# Side-chain changes in a minibinder for a Chloroflexota diphosphokinase

A loop tryptophan, with a tyrosine, two arginines and a proline close by in sequence, marks this site on 2-amino-4-hydroxy-6-hydroxymethyldihydropteridine diphosphokinase, a folate biosynthesis enzyme from Chloroflexota. The binder was a three-helix protein of 69 residues.

Target sequence: MAESVVTYLGLGGNLADRLAALTEALALLDSTPGMRILSCSSVYETEPWGVVDQPAFLNLAAGFETTLSPSELLAVCKQVESQVGRTESYRWGPRLIDVDILLYGDAVVSSTQPDLQIPHARLAERAFALVPLAEIAPDAVVPRLGKQVLQMLSKVDGNEGIVRWGDAPFST

Starting binder sequence: LIKFTEEDLEIAERSMARLLEIAEEFGDRVPEDLREQVEPLKDSPDRTDRADGYFGLLYWIRDEIKRER

Predicted complex (target, then binder):
Amino acid sequence: MAESVVTYLGLGGNLADRLAALTEALALLDSTPGMRILSCSSVYETEPWGVVDQPAFLNLAAGFETTLSPSELLAVCKQVESQVGRTESYRWGPRLIDVDILLYGDAVVSSTQPDLQIPHARLAERAFALVPLAEIAPDAVVPRLGKQVLQMLSKVDGNEGIVRWGDAPFST
Amino acid sequence: LIKFTEEDLEIAERSMARLLEIAEEFGDRVPEDLREQVEPLKDSPDRTDRADGYFGLLYWIRDEIKRER
Repeated sequence: MAESVVTYLGLGGNLADRLAALTEALALLDSTPGMRILSCSSVYETEPWGVVDQPAFLNLAAGFETTLSPSELLAVCKQVESQVGRTESYRWGPRLIDVDILLYGDAVVSSTQPDLQIPHARLAERAFALVPLAEIAPDAVVPRLGKQVLQMLSKVDGNEGIVRWGDAPFST
Repeated sequence: LIKFTEEDLEIAERSMARLLEIAEEFGDRVPEDLREQVEPLKDSPDRTDRADGYFGLLYWIRDEIKRER
């Protein structure tokens, strides 16, 4: 009967036309059999961490209805990461987009083969994921922690370094 | 096709030397295939090739640092 689950994905990229990359990734996800977009946050800009000069990130969160298992969803996320920016490029270079599974219904997944942690292992530490996620799912309860996304956002460091950049790039 | 911006190209051009210094600190941990791919790109007359080398190496370094943390 009902076999779908609501999952929340975090998307981010800091190279090339960042908005185009996010938009292409969302379209690929929405067109995947067993996936249907339900919500998309605004786009947020964040400063990159690291020791070397690089462009700022754009980040968003999106909710999907899915019939894919967690491992199947992970495979789709990895496929989308490899596809964005066209395959005709001969450069070995960096992926243009990261696609992370933040939440998958009420599931708690801890796997090493494949490497998969749900809720996302660092969700509580990542303002760039929590800010957009809280826009579309403030009341979602994060399994095991028993906290709502909005509660986690109130405790995370770095919220002030995340600035709303633009409207959601995908209509739902 | 999504292409590097002018900002991306300028970052790669001005920061390549610093990136290479950081990569040397990782030594033999840098995969041989990555090193072989970056070497011809870093000195290419084509700005896009140099940026490919820069950000390819940068992303590996970022991922390596994230794994240590």

All structures and binding effects were computed, and none has been tested by experiment. Each mutant was made from, and compared with, the working design, meaning the best binder up to that point.

## Phe4 to His

Binder Phe4, in the opening loop, only grazed target Leu15 and Ala16. Its mutation to His was predicted to diminish binding. The mutant could not be placed reliably on the target, a result that such light contacts did not explain.

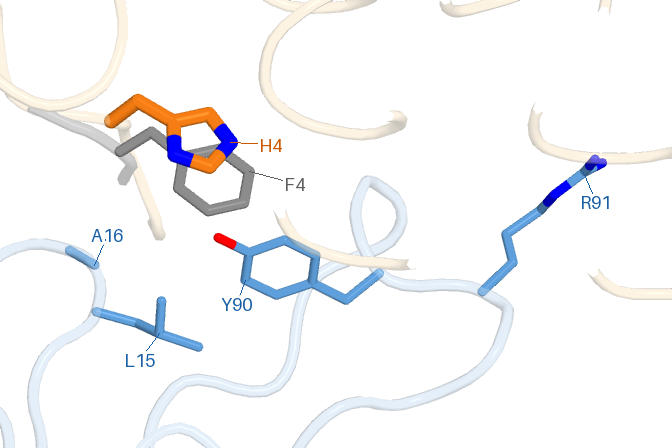
Phe4 to His near target Leu15 and Ala16, with the old side chain gray, the new one orange and target residues blue. Here and below, any dashes link polar atoms that lie close in one sampled model; the text counts only contacts that most of the models share.

## Asp8 to Glu

In the binder's first helix, Asp8 hydrogen-bonded to the backbone of target Ala16. The Glu mutant was predicted to bind worse, and its position was uncertain. Since the charge was unchanged, the extra methylene may have misaligned the carboxylate with that backbone.

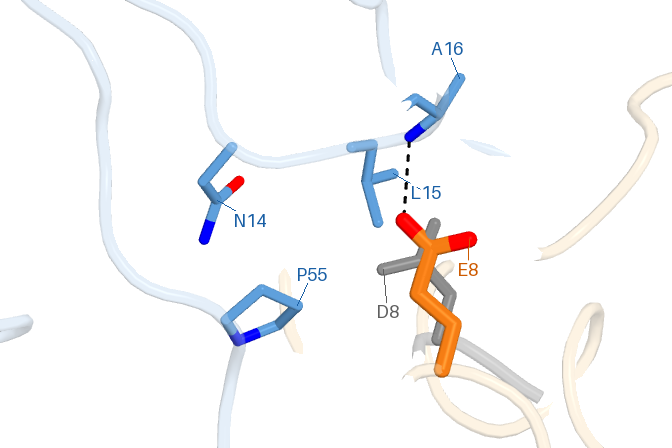
Asp8 to Glu beside target Asn14, Leu15, Ala16 and Pro55.

## Asp8 to His and Tyr59 to Ile

Binder Asp8, the partner of target Ala16, changed together with Tyr59 of the third helix, which hydrogen-bonded to target Asn14 and lay against Leu15, Pro94 and Arg95. Affinity was expected to stay about the same, and the pair was not kept. His8 bonded to the backbone of target Asn14 and touched Leu15, Ala16 and Pro55, while Ile59 retained only Pro94 and Arg95. Gains and losses may have offset each other.

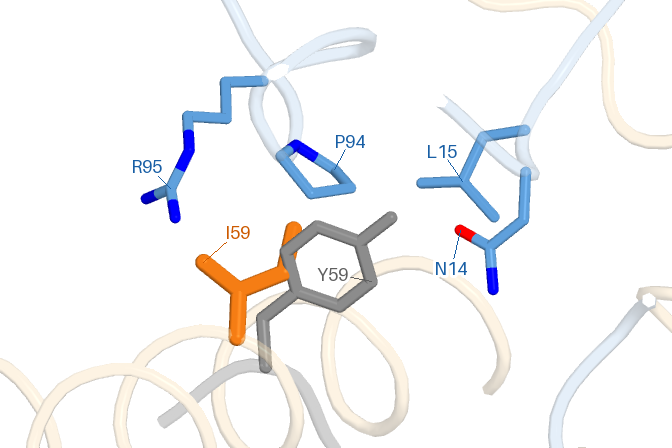
Tyr59 to Ile among target Asn14, Leu15, Pro94 and Arg95.

## Phe55 to Ile and Arg62 to Lys

On the third helix, binder Phe55 rested against target Leu15, Pro55 and Pro94, while binder Arg62 hydrogen-bonded to target Gln54 and touched Phe57. Together the mutations were expected to reduce affinity. No dependable complex emerged, suggesting that conserving hydrophobicity and charge was insufficient at one or both positions.

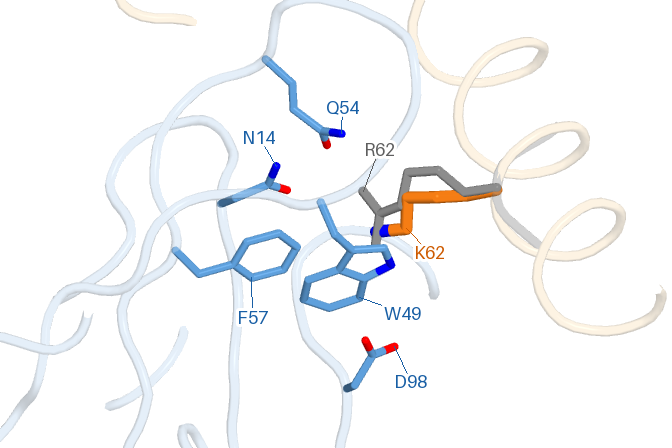
Arg62 to Lys with target Trp49, Gln54, Phe57 and Asp98.

## Ile2 to Arg and Ser15 to Glu

Binder Ile2 reached from the opening loop to a target patch including Ala16, Asp17, Ala20 and Leu96, and Ser15 of the first helix hydrogen-bonded to target Asp53. The double mutant was predicted to bind worse and had no well-defined placement. Repulsion between Glu15 and target Asp53 was plausible, although this pair alone could not establish the cause.

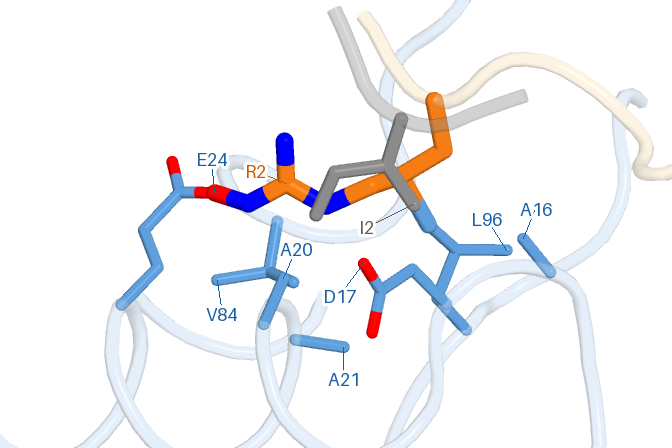
Ile2 to Arg in the double mutant, near target Ala16, Asp17, Ala20 and Leu96.

## Ile2 to Arg alone

Binder Ile2, on that same patch, was next mutated by itself. Predicted binding changed little, and Ile stayed. Arg2 merely brushed target Ala16 and Asp17, while binder Leu1 picked up target Leu96. This tolerance pointed to Glu15 as the likelier liability in the preceding pair.

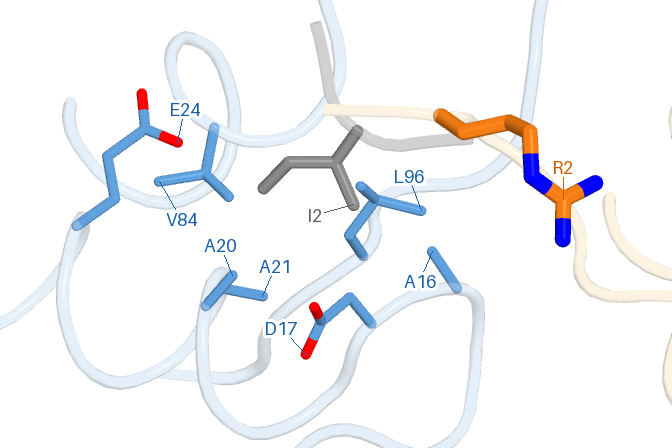
Ile2 to Arg alone, near target Ala16, Asp17, Ala20 and Leu96.

## Thr5 to Glu and Ile22 to Trp

Thr5 in the binder's opening loop touched target Ala16, and Ile22 in its first helix met target Val51 and Val52. These mutations were predicted to diminish binding, and the interface became uncertain. Either a charge beside the alanine or a bulky indole against the valines could have been responsible.

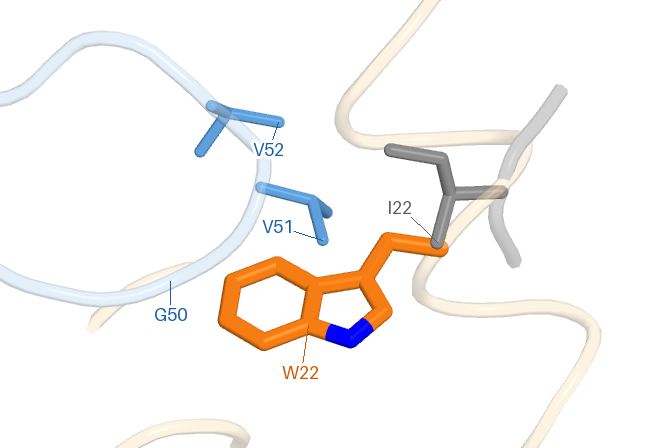
Ile22 to Trp opposite target Gly50, Val51 and Val52.

## Lys3 to Leu and Asp8 to Tyr

Binder Lys3, in the loop, lightly touched target Ala16 and Asp17, while binder Asp8 held the Ala16 backbone. Reduced affinity was expected for the double mutant, which gave no trustworthy arrangement. Tyr may have fitted less readily than Asp or His, but its effect could not be separated from that of Leu3. The starting sequence remained the working design.

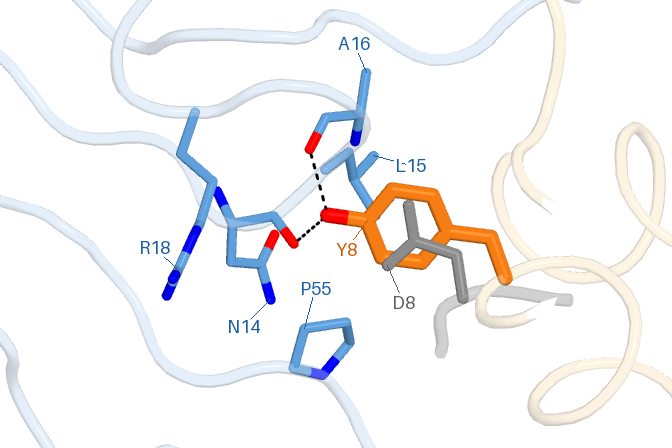
Asp8 to Tyr beside target Asn14, Leu15, Ala16 and Arg18.

## Asp49 to Leu

Asp49, in the binder's third helix, had no consistent contact with the target. Leu was predicted to boost binding greatly, and this mutant became the working design. Leu49 only brushed target Tyr90, but binder Ile2, Asp8 and Pro31 gained contacts with target Pro94, Leu15 and Trp92, respectively, as Ile2 left part of its old patch. The direct contact seemed too light to explain the gain; removing a charge near the aromatic loop may have let the binder settle more favorably.

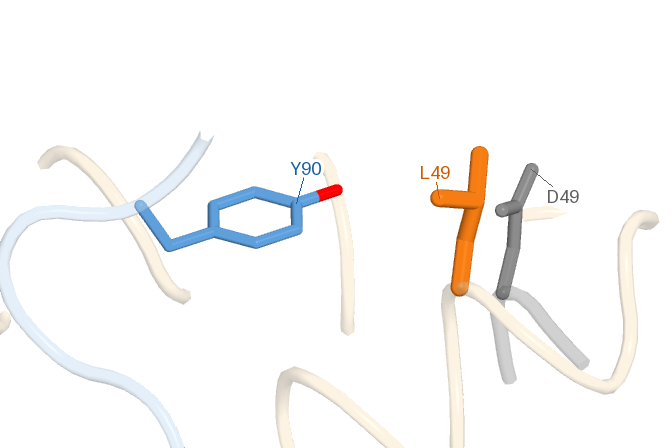
Asp49 to Leu near target Tyr90.

## Asp52 to Phe

One helical turn along, binder Asp52 lay against target Tyr90. The Phe mutant was predicted to bind better and was carried forward. Its ring spread over target Thr87, Tyr90, Trp92, Gly93 and Pro94, probably covering nonpolar surface that a small carboxylate had matched poorly.

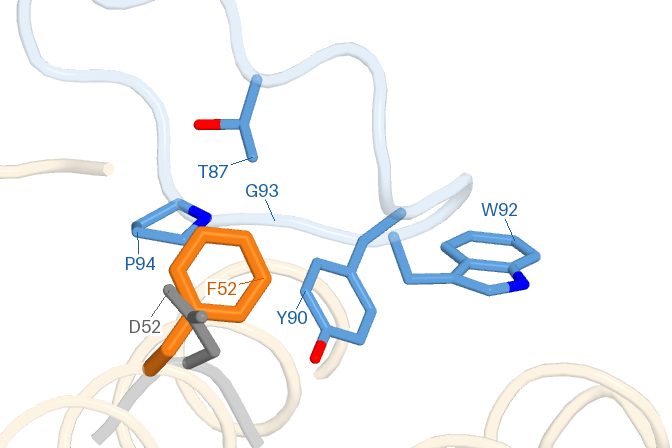
Asp52 to Phe with target Thr87, Tyr90, Trp92, Gly93 and Pro94.

## Asp33 to Ser and Tyr59 to Gln

Binder Asp33, in the second helix, formed a salt bridge with target Arg91 and both touched and hydrogen-bonded to Trp92. Binder Tyr59 contacted target Asn14, Leu15, Pro94 and Arg95. The two mutations were expected to enhance affinity, and both joined the working design.

Ser33 hydrogen-bonded to target Arg91 and Trp92. Gln59 gave up target Asn14 and Leu15 but kept Pro94 and Arg95, including a hydrogen bond to the latter's backbone, and binder Ile61 gained target Trp49. Smaller polar side chains may have fitted the loop more easily, although neither mutation could be credited alone.

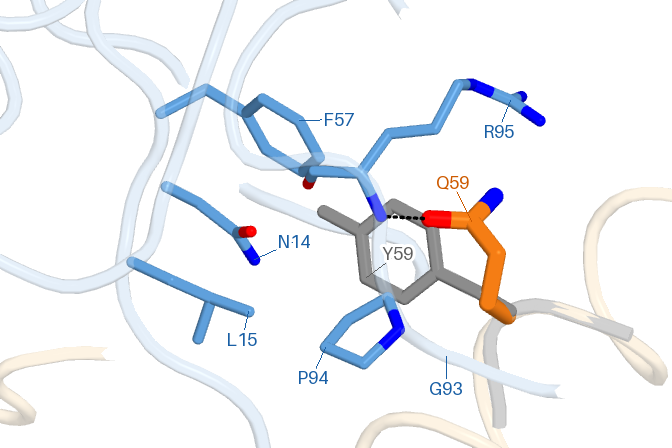
Tyr59 to Gln among target Asn14, Leu15, Pro94 and Arg95.

## Trp60 to Ile

Trp60 of the binder's third helix leaned on target Trp92. Replacing it with Ile was predicted to diminish binding, so Trp stayed. Ile60 made no lasting target contact, and binder Pro31 also lost Trp92. The shorter side chain probably lacked the reach to help enclose that indole.

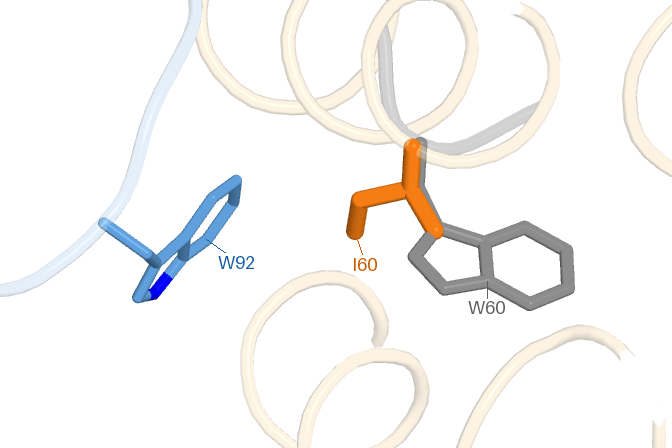
Trp60 to Ile beside target Trp92.

## Arg62 to Ile

Binder Arg62 now lay against target Trp49 and Phe57 and formed a salt bridge with Asp98. With Ile there, the binder was predicted to bind far worse and could not be positioned with confidence. Arginine's long chain and guanidinium group likely suited this aromatic and acidic surface, a reading also consistent with the earlier Lys-containing pair.

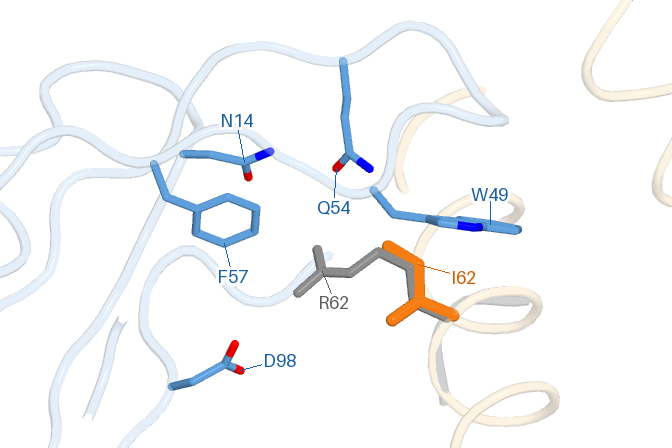
Arg62 to Ile, overlaid on the earlier design's pose, with target Trp49, Phe57 and Asp98.

## Arg69 to Tyr

The binder's terminal Arg69 sat near the like charge of target Arg122. Tyr was expected to leave affinity essentially unchanged and was not adopted. A backbone hydrogen bond linked it to Arg122, while binder Ile61 lost target Trp49. Repulsion at a presumably mobile chain end may have cost little.

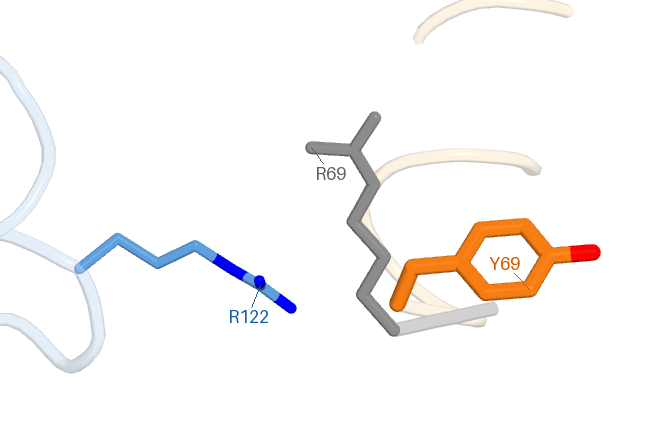
Arg69 to Tyr near target Arg122.

## Leu34 to Phe and Gln37 to Phe

Both of these residues in the binder's second helix touched target Trp92. Gln37 also met target Tyr90 and hydrogen-bonded to the backbone of Arg91 and Trp92. The pair was expected to reduce affinity and was set aside. Both new rings reached Trp92, but position 37 lost its hydrogen bonds and Tyr90 contact, for which added aromatic surface apparently did not compensate.

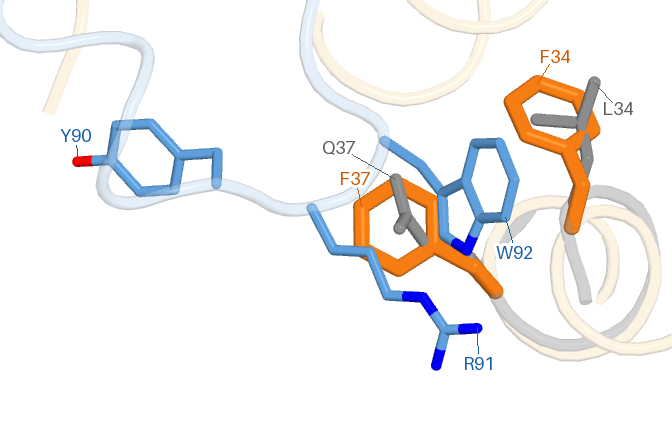
Leu34 to Phe and Gln37 to Phe with target Tyr90, Arg91 and Trp92.

## Leu34 to Met and Phe55 to Arg

Binder Leu34 touched target Trp92, and binder Phe55 sat among target Leu15, Pro55 and Pro94. Mutating both was predicted to diminish binding sharply and left no credible complex. Burying a charge among nonpolar residues was the likelier cause, though Met34 may have contributed.

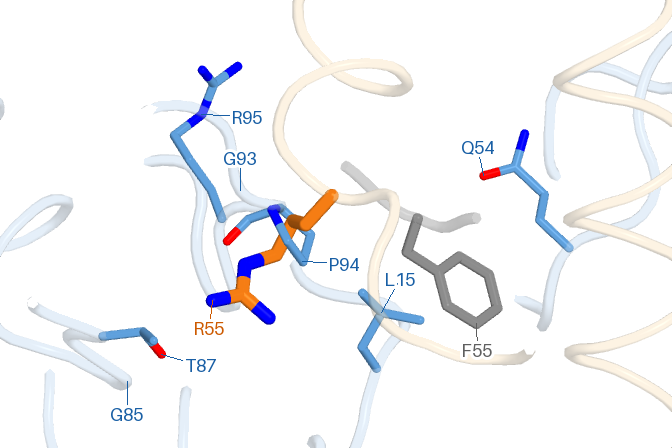
Phe55 to Arg, overlaid on the earlier design's pose, with target Leu15, Gln54 and Pro94.

## Leu1 to Tyr

At the binder's amino terminus, Leu1 rested on target Thr87 and Tyr90. The Tyr mutant was predicted to bind about equally well, and Leu was retained. Tyr1 held no persistent contact, suggesting that this terminal packing contributed little.

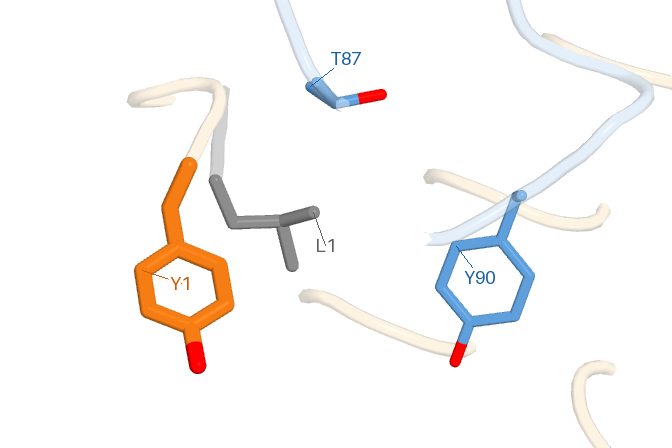
Leu1 to Tyr near target Thr87 and Tyr90.

## Asp33 to Ser, Asp49 to Leu, Asp52 to Phe and Tyr59 to Gln together

The best design carried these four mutations. It had a confidently modeled interface and was predicted to bind far better than the start.

Final binder sequence: LIKFTEEDLEIAERSMARLLEIAEEFGDRVPESLREQVEPLKDSPDRTLRAFGYFGLLQWIRDEIKRER

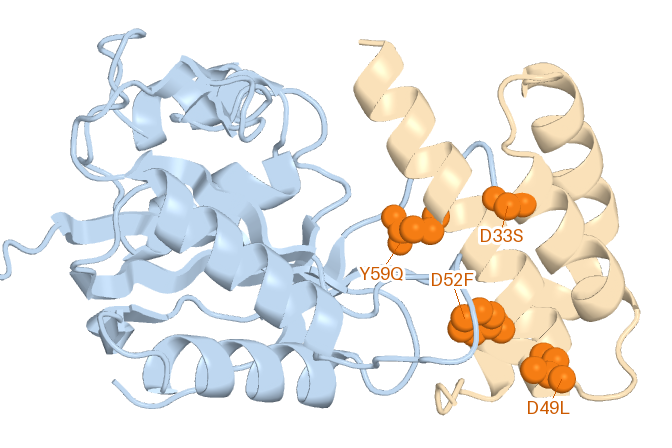
The final complex, with the target pale blue, the binder pale orange and side chains that differ from the start as orange spheres.

The predictions favored a binder that surrounded the target loop from Tyr90 to Arg95. Nonpolar Leu49 and Phe52 suited that region better than aspartates, and binder Trp60 supplied a large ring against target Trp92. Polar Ser33, Gln37 and Gln59 provided hydrogen bonds to the loop, although each position was varied only in pairs. The models also favored Arg62 opposite target Asp98, Asp8 by the target Ala16 backbone and, on paired evidence, aromatic Phe55 and small Ser15.

The changes to avoid, by the same predictions, were replacing binder Arg62 or Trp60 with Ile, lengthening Asp8 to Glu and exchanging Phe4 for His. A charge at position 55, an acid facing target Asp53 and loss of the Gln37 hydrogen bonds were probable liabilities. Binder positions 1, 2 and 69 tolerated the single mutations tried but offered no predicted gain.